Researcher: The target is a DUF1465 family protein from Novosphingopyxis.

Target sequence: MFQTSRPDACLTTKLIDSLYCEALVLADEARSAFEETDITLSPRETLALSCESLKVTTRLMQVIAWLLNQKAYRAGELTLDELHTEERSLGYAVASDEELVALLRAGPAYLARQSEDLYYRVHRMAARLKGTYREQQPVHDLHDRLERAF

Starting binder sequence: MDEIIIRIVIRWIEQNERSRDQFRRVVKQAEEQGDVDVIDIVDTVVEQVDYVPSDSVVDRFEEFFKKDKRIK

The predicted pose of the binder on its target:
């Protein structure tokens, strides 16, 4: 029986799958929570909901897009170099504002905090994977060694 | 599973446009009425709304879903 997977590669696949499931759960919850725009809110509450809902939606879209690229790589649909292009990097997302979150009802406020936490956990993972990719670039590392040997 | 994600993304694009429209309407009404409490909040958060780009996110998902539907 042959074992071909590396331990860190297997752990990374499990983390990607776990984050993807978490992202889908939050996306489903956000779909219904922000439809309360039909209820009567004060103008201040309406602005806070509108602003923070855009932030939540953007965070989840960025996270899911990045996770889909990771899953495509693991399915053999992308090369490692294609995965690490700027086009497929994790996109920017604006942080929640504590004063605006304080104006939200419990459901939207929870989603603002949870989507922000998820975004930053994915951001840290993306940074670690990019660092590992740079350290594993054979041309760059080999070129430096050849120069020293001569 | 891909169809569920496509439906969620389309729904979010529509919701983002409604949120932007509602924001614009509330701001315009507050300016016309001189509602200083609302105007103060707008001044605080204008950059935050401007930094939530729906167009670039839409373009990214459209590219991803076009690639997902093609034979590679």
């Amino acid at each position: 029986m042959f074992q071909t997977s590396r331990p860190d590669a297997c752990l990374t696949t499990k983390l990607i799958d776990s984050l993807y499931c978490e992202a889908l759960v939050l996306a489903d919850e956000a779909r219904s929570a922000f439809e309360e725009t039909d209820i009567t809110l004060s103008p201040r509450e309406t602005l806070a909901l509108s602003c923070e809902s855009l932030k939540v939606t953007t965070r989840l879209m960025q996270v899911i897009a990045w996770l889909l690229n990771q899953k495509a790589y693991r399915a053999g649909e992308l090369t490692l170099d294609e995965l690490h292009t700027e086009e497929r990097s994790l996109g920017y997302a604006v942080a929640s504002d504590e004063e605006l979150v304080a104006l939200l009802r419990a459901g939207p406020a929870y989603l603002a905090r949870q989507s922000e936490d998820l975004y930053y956990r994915v951001h840290r993972m993306a940074a670690r994977l990019k660092g590992t990719y740079r350290e594993q670039q054979p041309v760059h590392d080999l070129h430096d060694r050849l120069e020293r040997a001569f | 599973m891909d169809e569920i994600i496509i439906r969620i993304v389309i729904r979010w694009i529509e919701q983002n446009e409604r949120s932007r429209d509602q924001f614009r309407r509330v701001v315009k009404q507050a300016e016309e009425q001189g509602d200083v409490d609302v105007i103060d909040i707008v001044d605080t958060v204008v950059e935050q709304v401007d930094y939530v780009p729906s167009d670039s996110v839409v373009d990214r998902f459209e590219e991803f879903f076009k690639k997902d539907k093609r034979i590679k």

Modeller: Every structure and binding outcome here is computed, with nothing measured.

Researcher: Take S19L in the binder's first helix with E63R in its third. The starting design, our baseline, has no reliable placement on the target, so neither old residue has known contacts. Is predicted binding worse or better?

Modeller: Worse. Adding a hydrophobic side chain and reversing a charge leaves the placement uncertain, and no contacts explain the drop.

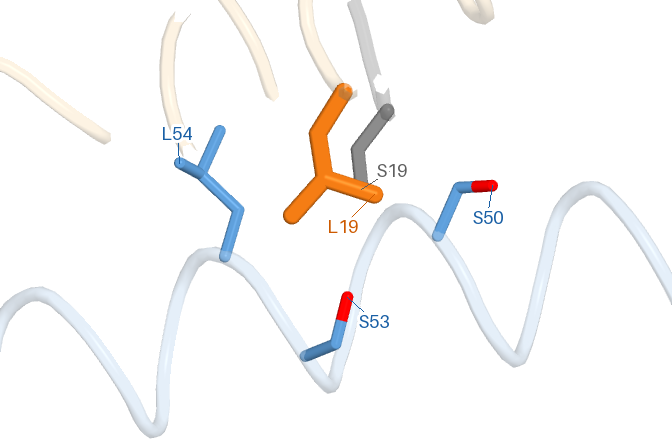
S19L beside target Ser50, Ser53 and Leu54, with the old side chain gray, the new one orange and target residues blue. Each close-up shows one of several predicted models, with close polar atoms joined by dashes; the text counts only contacts that most of the models share.

Researcher: V49T makes a second-helix valine, with no established partner, more polar. Any predicted binding penalty?

Modeller: Yes, a penalty. Threonine keeps the branched shape and adds a hydroxyl, but without a dependable complex I can't say why that hurts.

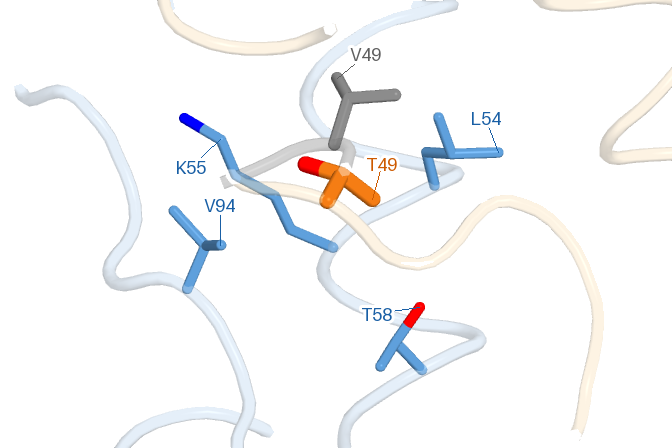
V49T with target Leu54, Lys55, Thr58 and Val94.

Researcher: F61M and F64H replace two third-helix phenylalanines whose contacts are unknown. Where does that design stand against the baseline?

Modeller: Behind it in predicted binding. Flexible methionine and polar histidine bring no clear docking arrangement, and their effects can't be separated.

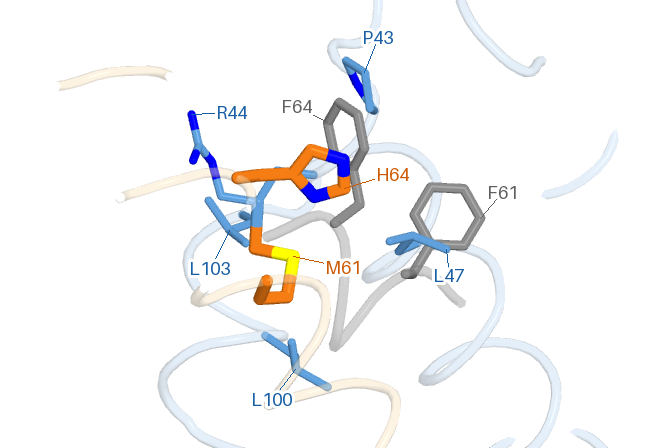
F61M and F64H with target Pro43, Arg44, Leu47, Leu100 and Leu103.

Researcher: V45I enlarges a second-helix side chain while F61V shrinks one in the third helix. Neither has a known partner. Worse or better?

Modeller: Worse, by prediction. Both positions stay hydrophobic, but the binder's location remains unresolved, leaving the cause open.

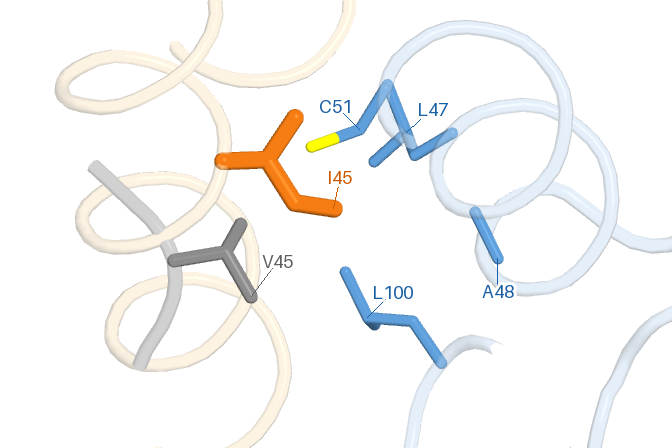
V45I with target Leu47, Ala48, Cys51 and Leu100.

Researcher: M1K adds charge at the binder's N-terminus, and Q22M removes a first-helix amide, again with no contacts to go on. Is there a cost?

Modeller: There is a predicted cost. Methionine lacks glutamine's hydrogen-bonding ability, but this design is also too uncertainly placed to blame either mutation.

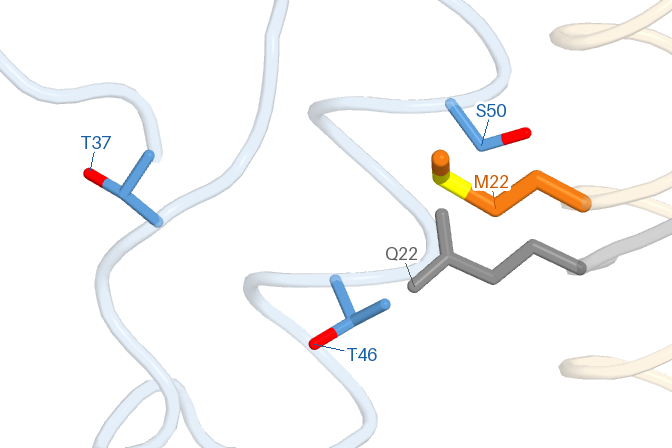
Q22M with target Thr37, Thr46 and Ser50.

Researcher: How does Q48V in the second helix, with F64R in the third, compare? The old residues have no assigned partners.

Modeller: It trails in the predictions. Trading an amide for a hydrophobic group and a ring for a charge yields no trustworthy interface to interpret. The starting design stays the baseline.

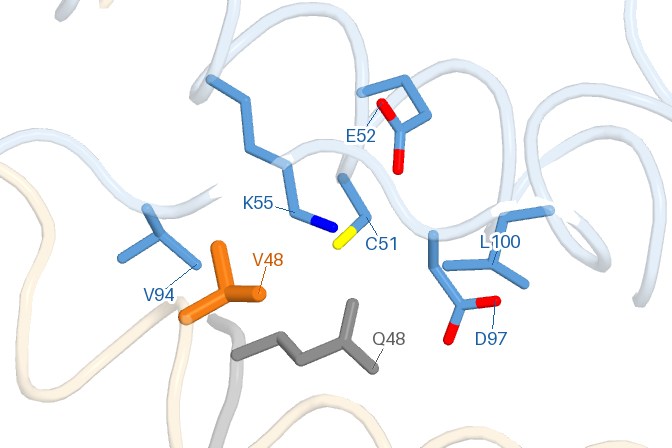
Q48V with target Cys51, Glu52, Lys55, Val94, Asp97 and Leu100.

Researcher: F23I swaps a first-helix ring, its contacts likewise unknown, for a branched aliphatic side chain. Is modelled binding worse or better?

Modeller: Far better, and this becomes the baseline. The binder now has a well-defined position, with its Ile23 against target Leu47, Ser50 and Cys51. Isoleucine probably fills this patch of helix snugly, where phenylalanine's broad ring may keep the surfaces apart.

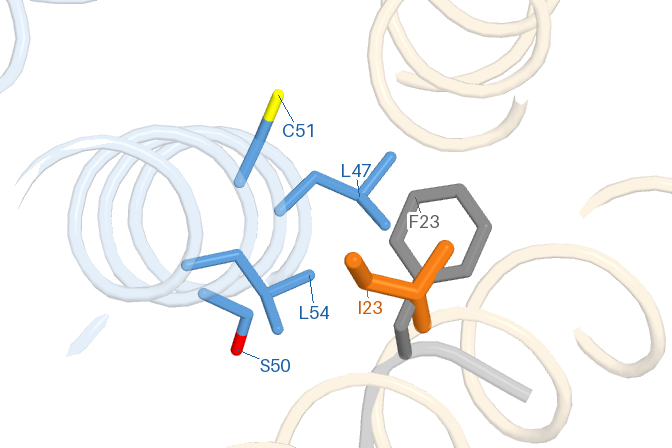
F23I with target Leu47, Ser50, Cys51 and Leu54.

Researcher: Now V57D and R70E. The binder's Val57, in the third helix, rests on target Met61, while its loop residue Arg70 has no persistent contact. Any predicted penalty?

Modeller: Yes, a large one. Asp57 leaves Met61 and only grazes target Gln62, and Glu70 makes no lasting contact. Binder Gln22 gains a hydrogen bond to target Ser50, but binder Val52 loses target Leu54, and binder Pro53 loses target Thr58 and Tyr92. A carboxylate at a hydrophobic contact is the likely trouble, though R70E could contribute.

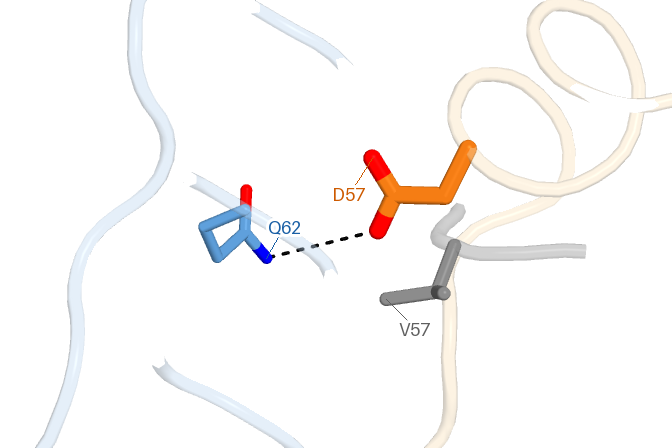
V57D with target Gln62.

Researcher: I23S puts a small polar residue where the binder's isoleucine meets target Leu47, Ser50 and Cys51. Where does that stand?

Modeller: Far behind the baseline in predicted binding, with the placement uncertain again. Serine presumably leaves the patch unfilled. Taken with phenylalanine, this suggests the site needs hydrophobic bulk of a particular size and shape.

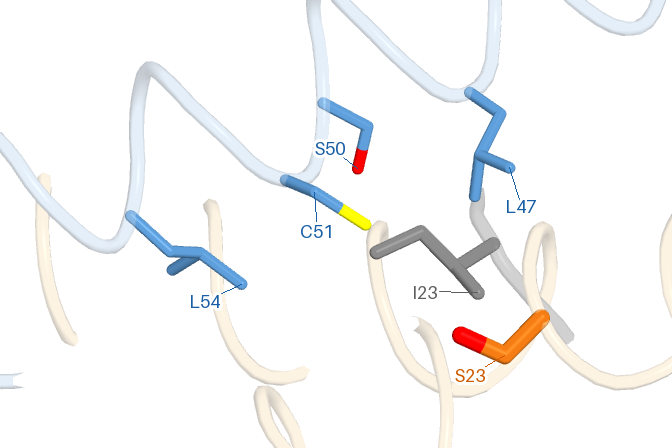
I23S with target Leu47, Ser50, Cys51 and Leu54.

Researcher: The binder's Glu63 forms a salt bridge with target Arg88 but lies near the similarly charged target Glu87. Is E63D worse or better?

Modeller: Neither; predicted binding is about the same, so Glu63 stays. The shorter aspartate keeps the bridge and is no longer close to Glu87. Either acid seems to serve beside this target loop.

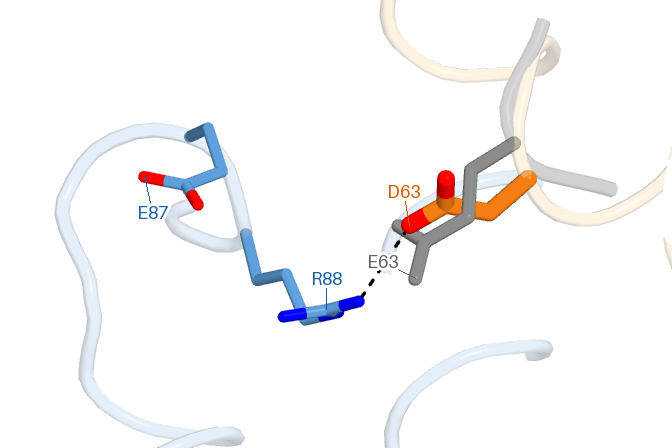
E63D with target Glu87 and Arg88.

Researcher: The binder's Phe64 lies against target Leu68 and Asn69. Does F64Y carry a penalty?

Modeller: None is predicted, and no real bonus either, so Phe64 stays. Tyrosine keeps Leu68 but loses Asn69. The shared ring probably does the useful packing, while the hydroxyl finds no target partner.

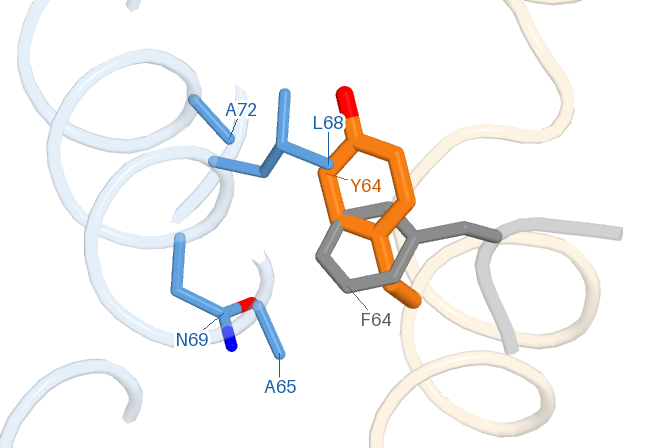
F64Y with target Ala65, Leu68, Asn69 and Ala72.

Researcher: The binder's Gln48 touches and hydrogen-bonds to both target Lys55 and Asp97. How does Q48E compare with the baseline?

Modeller: It falls far behind in the predictions. Glu48 makes a salt bridge with Lys55 and touches target Cys51, but loses Asp97. Binder Tyr51 picks up target Tyr92 and Val94, while binder Val45 and Val52 lose packing. A neutral amide can donate and accept hydrogen bonds, suiting both opposite charges, whereas glutamate is probably repelled by Asp97.

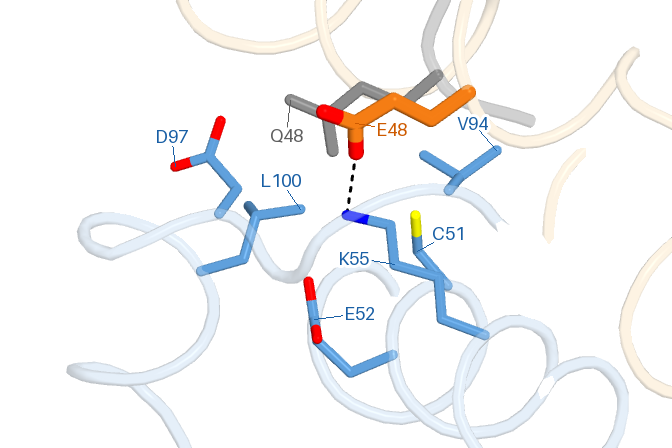
Q48E with target Cys51, Glu52, Lys55, Val94, Asp97 and Leu100.

Researcher: Consider D35P with V45L. The binder's loop residue Asp35 just brushes target Pro43, and its Val45 nestles against target Leu47, Cys51 and Leu100. Worse or better?

Modeller: Predicted binding is far worse, and the binder has no reliable position. Proline could distort the loop before the second helix, or leucine could crowd the valine's site. This design can't distinguish the two.

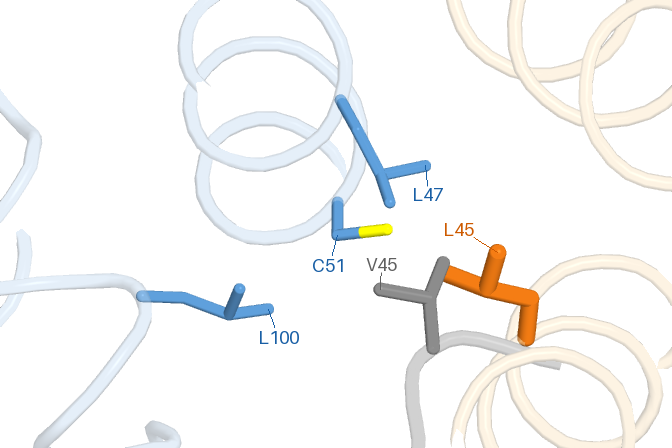
V45L with target Leu47, Cys51 and Leu100.

Researcher: What about V27T and T44K? The binder's Val27, in the first helix, only skims target Leu47, and its Thr44, in the second, hardly reaches target Asp97. Any penalty?

Modeller: None; it's a predicted bonus, and both mutations join the baseline. Thr27 still only skims Leu47. Lys44 lies along target Asp97 and Leu100 and forms salt bridges with Asp97 and Glu99. Smaller shifts include binder Val9 gaining target Met61 and binder Ile23 losing target Cys51. Lysine's reach and charge plausibly explain the gain at this acidic patch, although neither mutation appears alone.

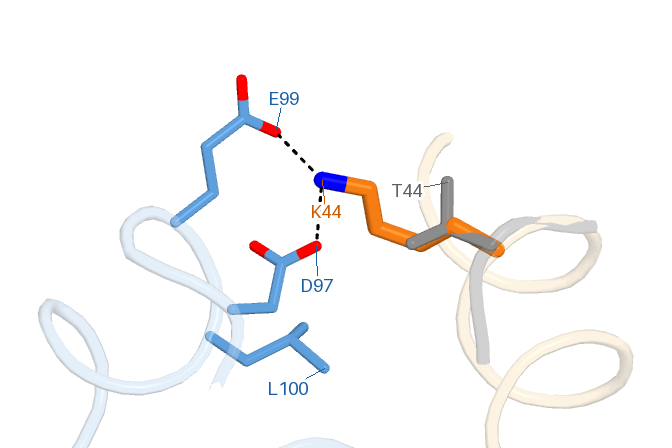
T44K with target Asp97, Glu99 and Leu100.

Researcher: V9Y and V52W introduce large rings. The binder's Val9, in the first helix, contacts target Met61, and its loop residue Val52 contacts target Thr58 and Val94. Where does this design stand?

Modeller: Behind the baseline in modelled binding. Tyr9 keeps Met61, but Trp52 has no stable target contact. Amid other rearrangements, binder Asn16 loses its hydrogen bond to target Thr57, and binder Asp40 its salt bridge with target Arg44. Tryptophan may be too bulky for the valine's spot, though tyrosine could also shift the fit.

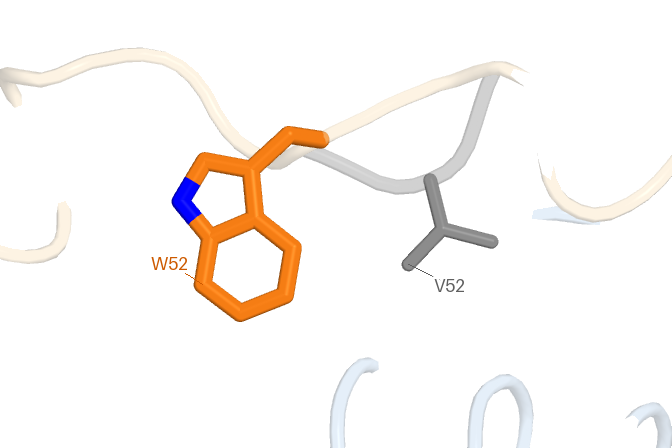
V52W, with no target residue near enough to be drawn.

Researcher: Take Q15I with D55H. The binder's Gln15, in the first helix, lightly touches target Phe34, and its Asp55, in the third, has no regular partner. Is the prediction worse or better?

Modeller: Worse. Ile15 reaches target Thr57, while His55 remains unengaged. Binder Arg11 gains target Arg31 and Glu35, but binder Ile5 trades target Leu24 and Ile64 for Tyr20, and binder Trp12 loses target Ala27. The first helix may shift at the expense of existing packing, with neither mutation clearly responsible.

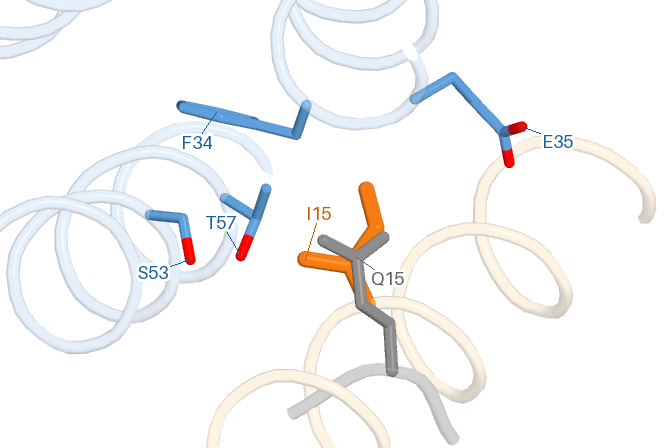
Q15I with target Phe34, Glu35, Ser53 and Thr57.

Researcher: The binder's loop residue Pro53 sits on target Thr58 and Tyr92, and its Phe61 on target Met61, Ile64 and Ala65. Any penalty from P53G with F61L?

Modeller: Yes, a predicted penalty. Gly53 loses both contacts, and Leu61 keeps Met61 and Ala65 but misses Ile64. Binder Arg60 also loses its hydrogen bond to the backbone of target Ser89. A looser loop and reduced hydrophobic coverage could each contribute.

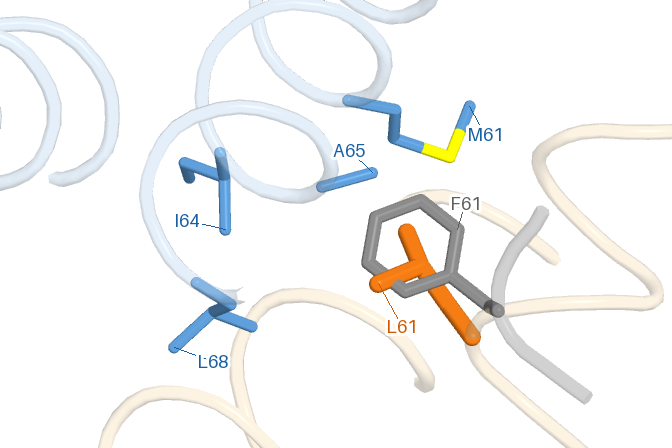
F61L with target Met61, Ile64, Ala65 and Leu68.

Researcher: Which design is best overall?

Modeller: The one carrying F23I, V27T and T44K. Its predicted binding is far better than the starting design's, and its interface is modelled with confidence.

Final binder sequence: MDEIIIRIVIRWIEQNERSRDQIRRVTKQAEEQGDVDVIDIVDKVVEQVDYVPSDSVVDRFEEFFKKDKRIK

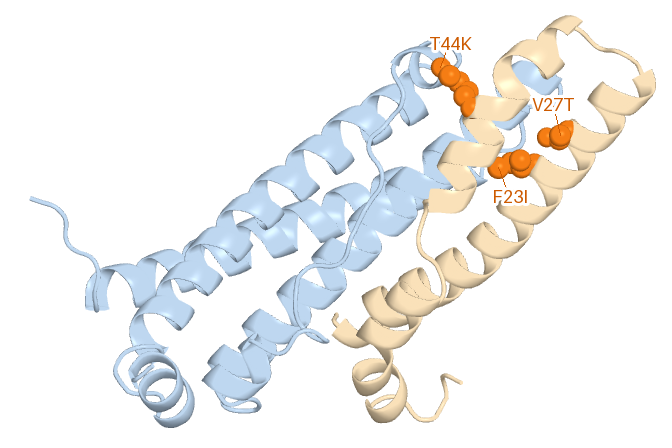
The final complex, with the target pale blue, the binder pale orange and side chains that differ from the start as orange spheres.

Researcher: What does this target want from a binder?

Modeller: The predictions favor hydrophobic side chains fitted along the target's helical surface. The clearest case is isoleucine at binder position 23, against target Leu47 and Ser50. Binder Val45 and Val49 cover the region around target Cys51, while binder Trp12, Val57 and Phe61 gather around target Met61. Compact Val52 and Pro53 in the binder's loop meet target Thr58, and either phenylalanine or tyrosine at binder position 64 suits target Leu68.

Around that packing, they favor matched polar groups on the binder: neutral Gln48 between target Lys55 and Asp97, probably a long positive side chain at 44 for target Asp97 and Glu99, and either acid at 63 for target Arg88.

The clearest things to avoid in the binder are phenylalanine or serine at 23 and glutamate at 48. Evidence from paired mutations also argues, less firmly, against aspartate at 57, tryptophan at 52, glycine at 53, proline at 35, and leucine at 45 or 61.